Interviewer: A tryptophan on a target helix lies in the middle of this site, on a BON domain-containing protein from Cupriavidus.

The target sequence is: MATQNYFGYVVRGSARPLADALFEASVSVERDGQTVILSGPLGSHRTLERAMAEGIAWGKVWIDMRELGYTDIRGSQRKTGLRTN

The starting minibinder is: SVNRAVREQIEKADRLEEKFEEQNEARGGPNDELLERFEEILDSYREAARSGDFKRAFELAKELLAVARALSQ

Backbone model:
Amino acid sequence: MATQNYFGYVVRGSARPLADALFEASVSVERDGQTVILSGPLGSHRTLERAMAEGIAWGKVWIDMRELGYTDIRGSQRKTGLRTN
Amino acid sequence: SVNRAVREQIEKADRLEEKFEEQNEARGGPNDELLERFEEILDSYREAARSGDFKRAFELAKELLAVARALSQ
């Protein structure tokens, strides 16, 4: 298992052995000691290291997309909109 | 067993697309082309995820993020 800190999250890339000498990638993302997401299967790879690295890469893209809308949407609203969604 | 992370990413992308459309309209449509690209990528991402083609889905997620960043400027 590989672990990386990323924008206040802890990203853990994992690999599970499969038949045919493949490894199944997965990722978990934590924040503040709480698991935010567990991905489940993310595909297979030929090495354990590749599966773990792909899991981490998935997690970082997931975090980047999650974080994007909080600060970067132009004209972003103020919370003052009563029924904003 | 299917990928909750992928589903949440799709749901987030749908919400972002709505906001990007509103912003684009308010500014007179400068990003019509990028928005079209964003929707094309998102459709392809849904299809790749549905078929279990996770390598393709990951490449599309990276492209989707790149276009979202451009739309967020």

How do they meet?

Designer: That tryptophan, the target's Trp58, touches the binder's first and third helices, which also reach the target's Met65. The binder's N-terminal end lies along a target strand and loop, from Ile37 to Pro41. All structures and binding effects here are computed predictions, not experimental findings. Each step makes replacements in the best binder so far, called the reference.

Interviewer: Say we change asparagine 3 to glutamate and alanine 68 to serine. Gain, loss, or no real change in binding?

Designer: A large predicted loss. Asn3, in the binder's opening loop, hydrogen-bonds to the backbone of the target's Pro41, while Ala68, on the third helix, grazes the target's Met65 and Leu68. The variant has no reliable placement, so contacts cannot show which replacement matters.

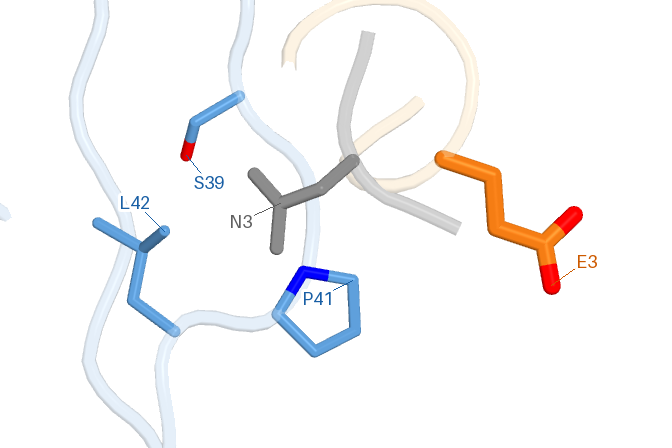
Asparagine 3 to glutamate, laid onto the reference pose, with the old side chain gray, the new one orange, and the target's Ser39, Pro41 and Leu42 blue. Throughout, dashed lines are the polar contacts of just the one model drawn; the discussion ignores those that don't recur across predictions.

Interviewer: Can you tell me whether glutamate 8 to aspartate, glutamine 9 to leucine and alanine 26 to glutamate damage the interface?

Designer: No, they are predicted to benefit binding, and this becomes the reference. All lie on the first helix. Asp8 keeps the target's Ile37 and adds packing and a hydrogen bond to its Trp62. Leu9 gives up Trp62 but stays against the target's Met65, plausibly a good nonpolar partner. Position 26 makes no lasting contact either way. The credit cannot be divided among the three.

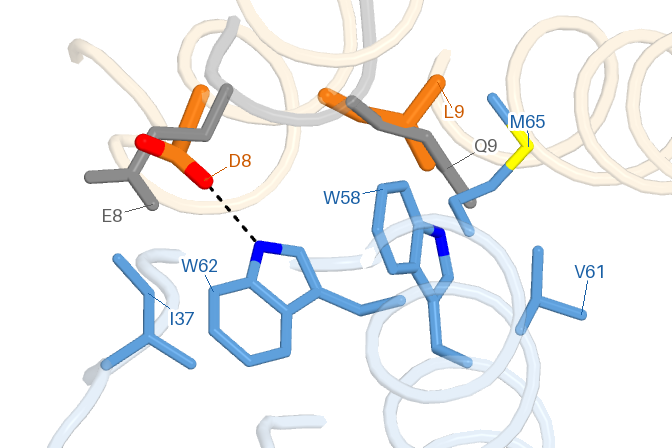
Glutamine 9 to leucine and glutamate 8 to aspartate, with the target's Ile37, Trp62 and Met65.

Interviewer: Does alanine 5 to asparagine, with glutamine 23 to arginine, improve binding?

Designer: No, predicted binding is far worse. On the first helix, Asn5 adds the target's Ile37 to alanine's contact with Ser39, and position 23 trades a faint touch on the target's Asp72 for packing against Ile73. However, the binder's Asn3 and Phe54 lose packing on the target's Gly40 and Pro41. A polar group at position 5 may unsettle that corner, though this step does not isolate it.

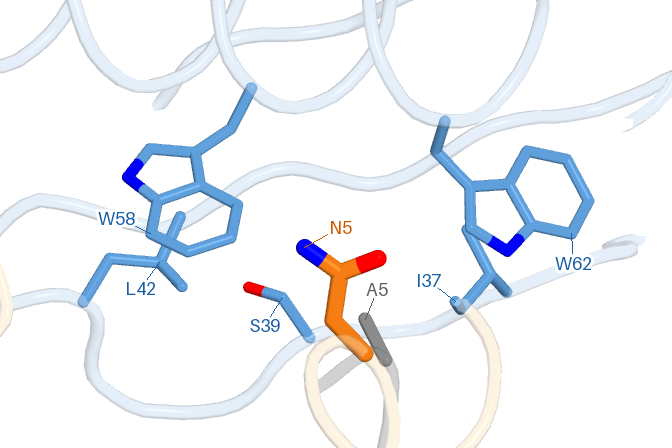
Alanine 5 to asparagine, with the target's Ile37, Ser39, Trp58 and Trp62.

Interviewer: Is the interaction likely to be reinforced by aspartate 8 to glutamate and isoleucine 10 to leucine?

Designer: No, it is predicted to stay about the same, so the reference stands. Glu8 keeps the target's Ile37 but loses Trp62, which now hydrogen-bonds to the backbone of the binder's Ala5, perhaps in compensation. Neither residue at position 10 holds a target contact.

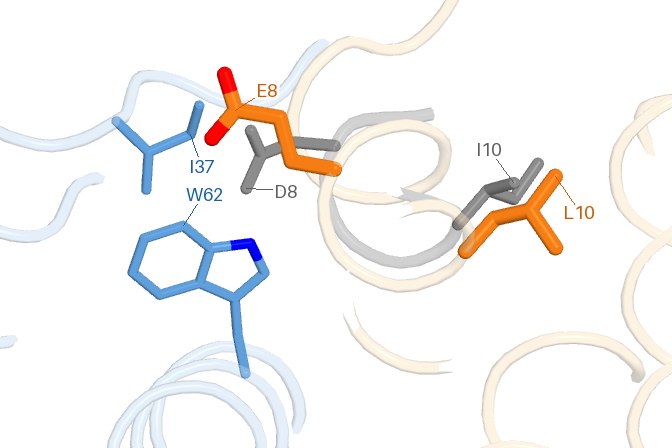
Aspartate 8 to glutamate and isoleucine 10 to leucine, with the target's Ile37 and Trp62.

Interviewer: Suppose we combine alanine 5 to aspartate, glutamine 23 to arginine and alanine 68 to asparagine. Gain, loss, or no real change?

Designer: A large loss in modelled binding. In the reference, Ala5 rests on the target's Ser39, while Gln23 and Ala68 brush its Asp72 and Leu68. The variant finds no dependable position. A charge near the target's nonpolar Ile37 and tryptophans could be costly, but that is only one candidate.

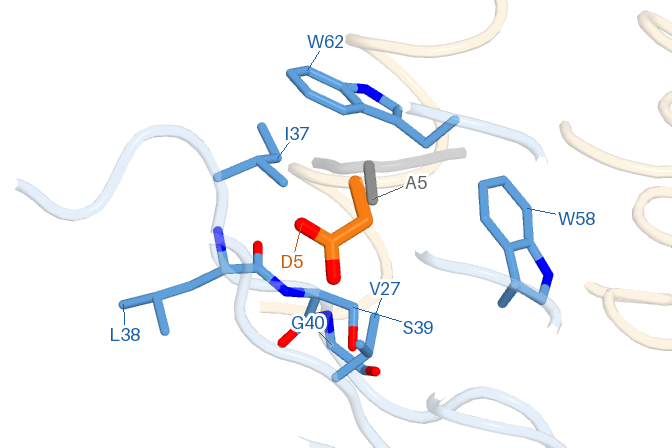
Alanine 5 to aspartate, laid onto the reference pose, with the target's Ile37, Ser39, Trp58 and Trp62.

Interviewer: Would asparagine 3 to glutamate, with arginine 27 to lysine, damage the interface?

Designer: Yes, binding is expected to suffer badly. Asn3 lies against the target's Gly40 and bonds to its Pro41 backbone, whereas Glu3 does neither. Position 27, on the first helix, stays out of steady contact. A new salt bridge from the binder's Lys19 to the target's Asp72 does not rescue the design.

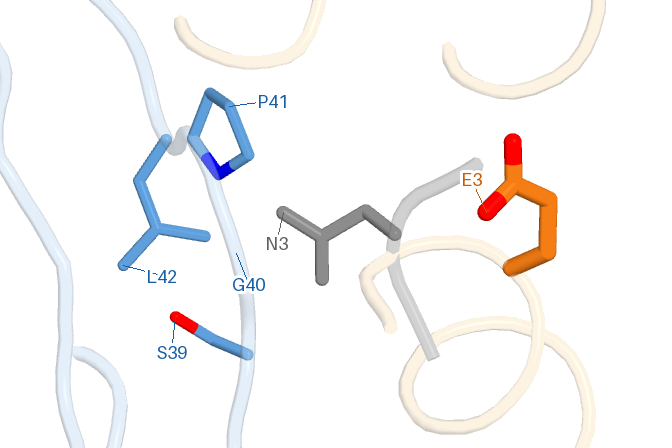
Asparagine 3 to glutamate, with the target's Gly40 and Pro41.

Interviewer: Does aspartate 8 to glutamate, with lysine 55 to arginine, improve binding?

Designer: No, it makes predicted binding worse. Glu8 again loses the target's Trp62. On the third helix, Lys55 hydrogen-bonds to the target's Ser44 backbone, while Arg55 only skims its His45. Since Glu8 is tolerated in another pairing, suspicion falls on the arginine, without proof.

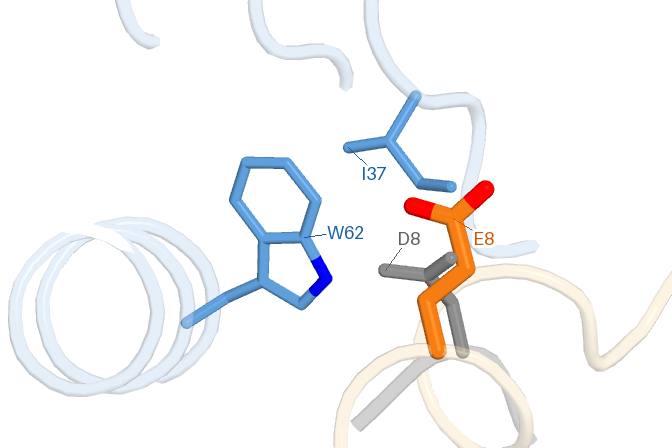
Aspartate 8 to glutamate, with the target's Ile37 and Trp62.

Interviewer: Are arginine 4 to methionine and leucine 9 to tryptophan likely to reinforce the interaction?

Designer: No, they are predicted to undermine it severely. On the first helix, Arg4 rests against the target's Ile37, which Met4 merely grazes. Trp9 adds the target's Val61 and Trp62 to Met65, but the binder's Leu16 and Leu65 lose the target's Leu68 and Val61. The bulky ring may displace its neighbours.

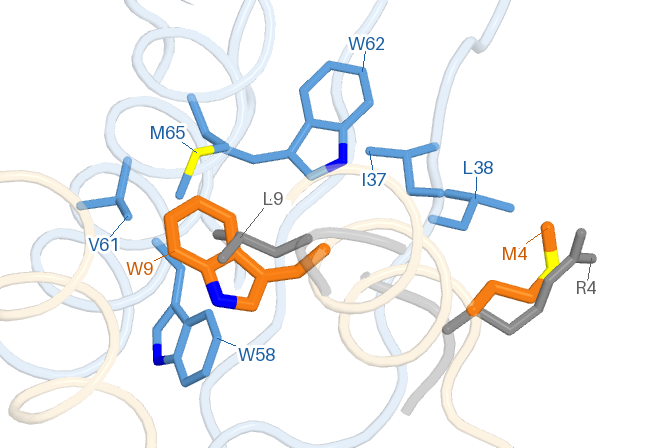
Leucine 9 to tryptophan and arginine 4 to methionine, with the target's Ile37, Val61, Trp62 and Met65.

Interviewer: Say we change only asparagine 3 to glutamate. Gain, loss, or no real change?

Designer: A large predicted loss. Its loop contacts vanish, and the binder's Val6 and Phe54 come off the target's Trp58 and Pro41, despite a new backbone bond between the binder's Ser1 and the target's Leu38. Asparagine's amide can donate a hydrogen bond to a backbone carbonyl and glutamate's carboxylate cannot, which probably contributes.

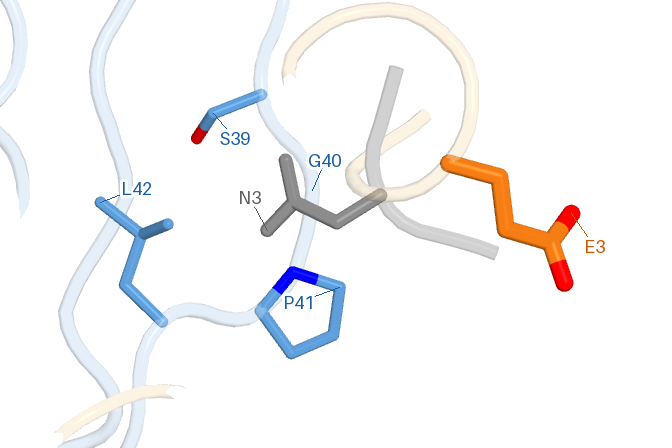
Asparagine 3 to glutamate, with the target's Ser39, Gly40, Pro41 and Leu42.

Interviewer: Would arginine 4 to lysine and alanine 5 to glycine damage the interface?

Designer: Yes, modelled binding suffers. Packing against the target's Ile37 and Ser39 gives way to backbone hydrogen bonds from both positions to Ser39. These apparently do not repay the loss, and glycine may also loosen the helix.

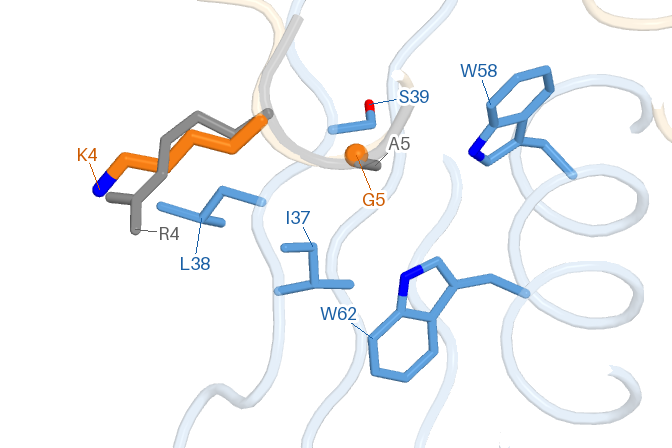
Alanine 5 to glycine and arginine 4 to lysine, with the target's Ile37 and Ser39.

Interviewer: Do alanine 13 to glutamate, arginine 27 to glutamate and leucine 65 to alanine improve binding?

Designer: No, computed binding is far worse, with no trustworthy arrangement of the complex. In the reference, Leu65 on the third helix meets the target's Val61, Asp64 and Met65, Ala13 on the first brushes that methionine, and Arg27 has no steady partner. Removing nonpolar bulk or adding charge at this patch could each hurt.

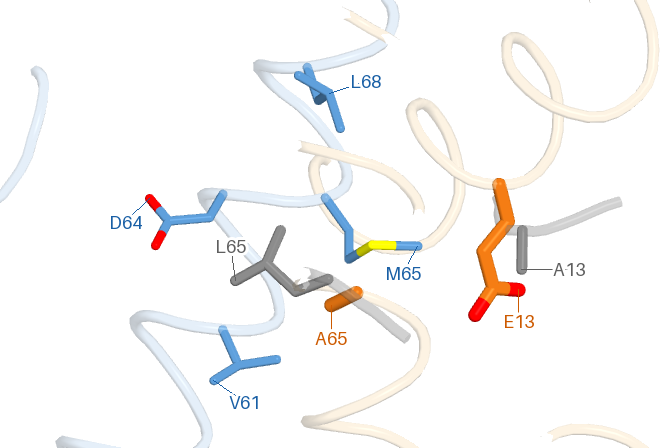
Leucine 65 to alanine and alanine 13 to glutamate, laid onto the reference pose, with the target's Val61, Asp64 and Met65.

Interviewer: Is the interaction likely to be reinforced by alanine 5 to isoleucine?

Designer: Yes, it is predicted to be reinforced, and this becomes the reference. Ile5 keeps the target's Ser39 and adds its Ile37 and Trp62. The branched nonpolar side chain seems to fill space that alanine leaves empty.

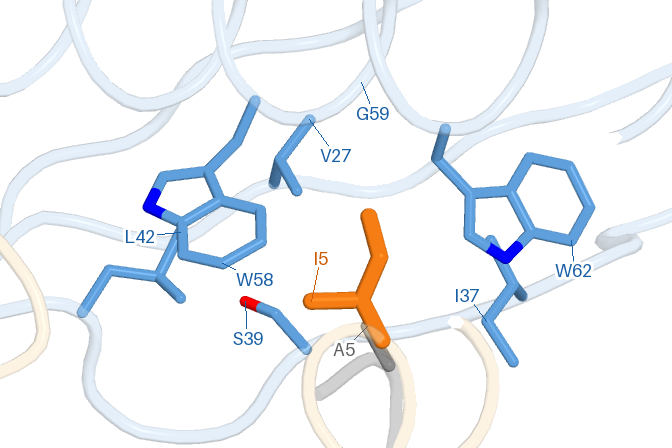
Alanine 5 to isoleucine, with the target's Ile37, Ser39, Trp58 and Trp62.

Interviewer: Suppose we change lysine 19 to arginine and glutamine 23 to arginine. Gain, loss, or no real change?

Designer: A predicted gain, and both are carried forward. Neither first-helix position holds a contact beforehand, and both arginines form salt bridges with the target's negatively charged Asp72. This suggests that the earlier losses involving Arg23 owe more to the accompanying replacements.

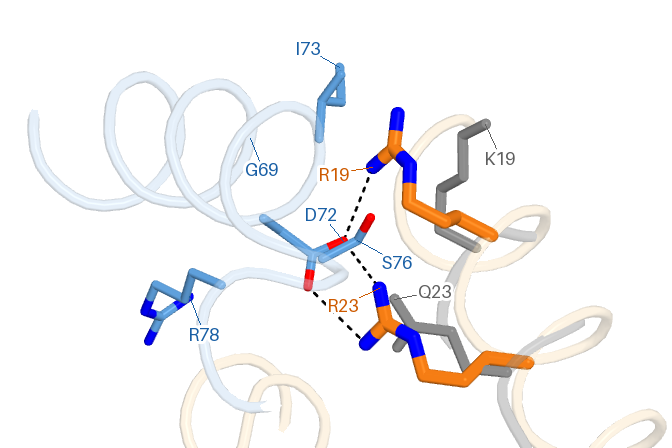
Lysine 19 to arginine and glutamine 23 to arginine, with the target's Asp72 and Ile73.

Interviewer: Can you tell me whether alanine 68 to isoleucine damages the interface?

Designer: Yes, predicted binding suffers greatly. Ile68 presses against the target's Met65 and Leu68, which alanine only grazes, but the binder's Arg19 loses its salt bridge, and Leu9 and Arg69 lose packing against the target's Trp62 and Asp64. The extra bulk may wedge the helices apart.

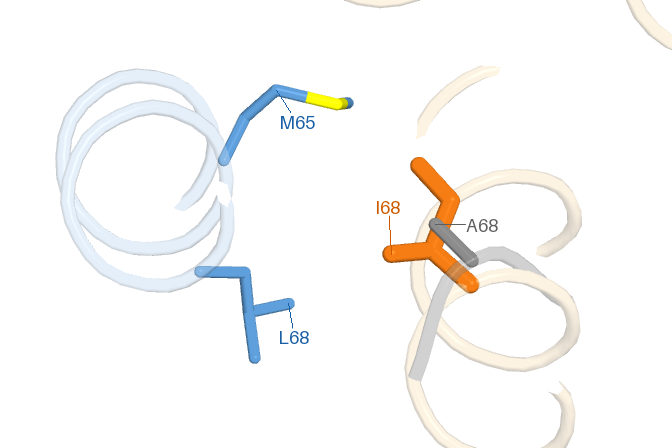
Alanine 68 to isoleucine, with the target's Met65 and Leu68.

Interviewer: Does isoleucine 5 to alanine improve binding?

Designer: No, it makes modelled binding worse. Ile5 now touches the target's Ile37, Ser39, Trp58 and Trp62, and alanine keeps only Ser39 and Trp58. The binder's Tyr45 and Ala57 also leave Trp58, so isoleucine may help seat the surrounding interface.

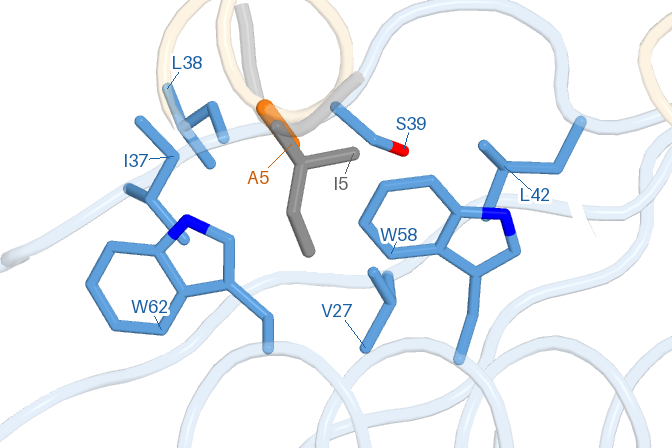
Isoleucine 5 to alanine, with the target's Ile37, Ser39, Trp58 and Trp62.

Interviewer: Is asparagine 3 to isoleucine likely to reinforce the interaction?

Designer: No, it is expected to undermine it. Ile3 lies against the target's Gly40 and Pro41, but its side chain cannot make asparagine's hydrogen bonds to their backbone. Packing alone appears a poor substitute.

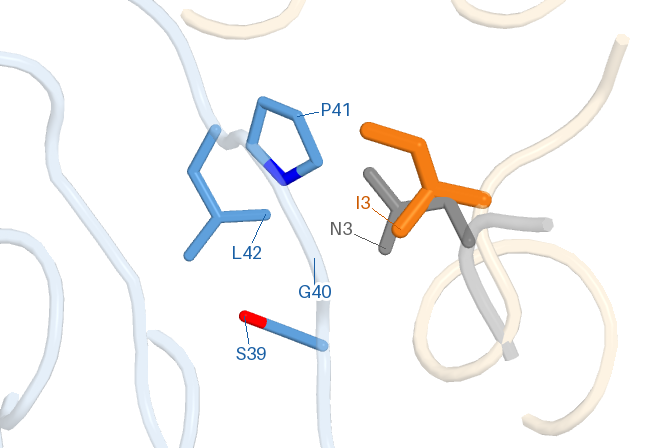
Asparagine 3 to isoleucine, with the target's Gly40 and Pro41.

Interviewer: Say we change lysine 55 to histidine. Gain, loss, or no real change?

Designer: No real change is predicted, so lysine stays. Both residues hydrogen-bond to the target's Ser44 backbone and rest against its His45, which probably explains the tie.

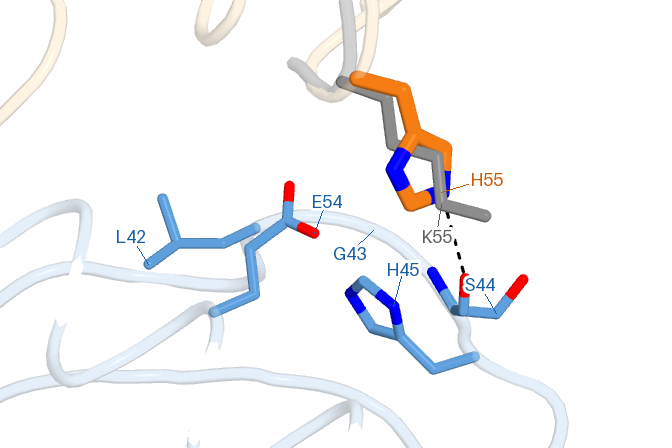
Lysine 55 to histidine, with the target's Ser44 and His45.

Interviewer: Which design is best overall?

Designer: The one carrying Ile5, Asp8, Leu9, Arg19, Arg23 and Glu26, predicted to bind far better than the start, with a confidently modelled interface.

Its sequence is: SVNRIVRDLIEKADRLEERFEERNEERGGPNDELLERFEEILDSYREAARSGDFKRAFELAKELLAVARALSQ

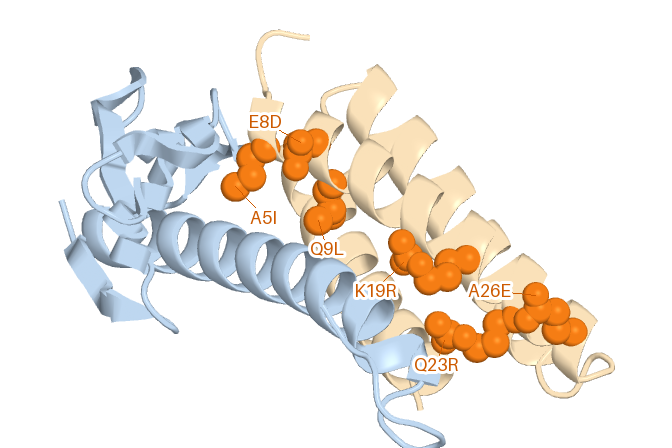
The final complex, with the target pale blue, the binder pale orange, and side chains that differ from the start as orange spheres.

Interviewer: What does this target want from a binder?

Designer: The predictions favor asparagine at binder position 3, bonding to the target's loop backbone, and isoleucine at 5, nestled by its Ile37, Trp58 and Trp62. In combination, they favor aspartate at 8 and leucine at 9 beside the target's Trp62 and Met65, and arginines at 19 and 23 facing its Asp72. Lysine or histidine serves at 55. The binder's Val6, Leu16, Phe54, Phe58, Leu64 and Leu65 supply nonpolar packing, and Arg69 pairs with the target's Asp64, though none is tested alone.

The predictions disfavor glutamate or isoleucine at 3, and isoleucine at 68, where small alanine fits. Less certainly, because these come with other replacements, they discourage asparagine, aspartate or glycine at 5, tryptophan at 9 and alanine at 65.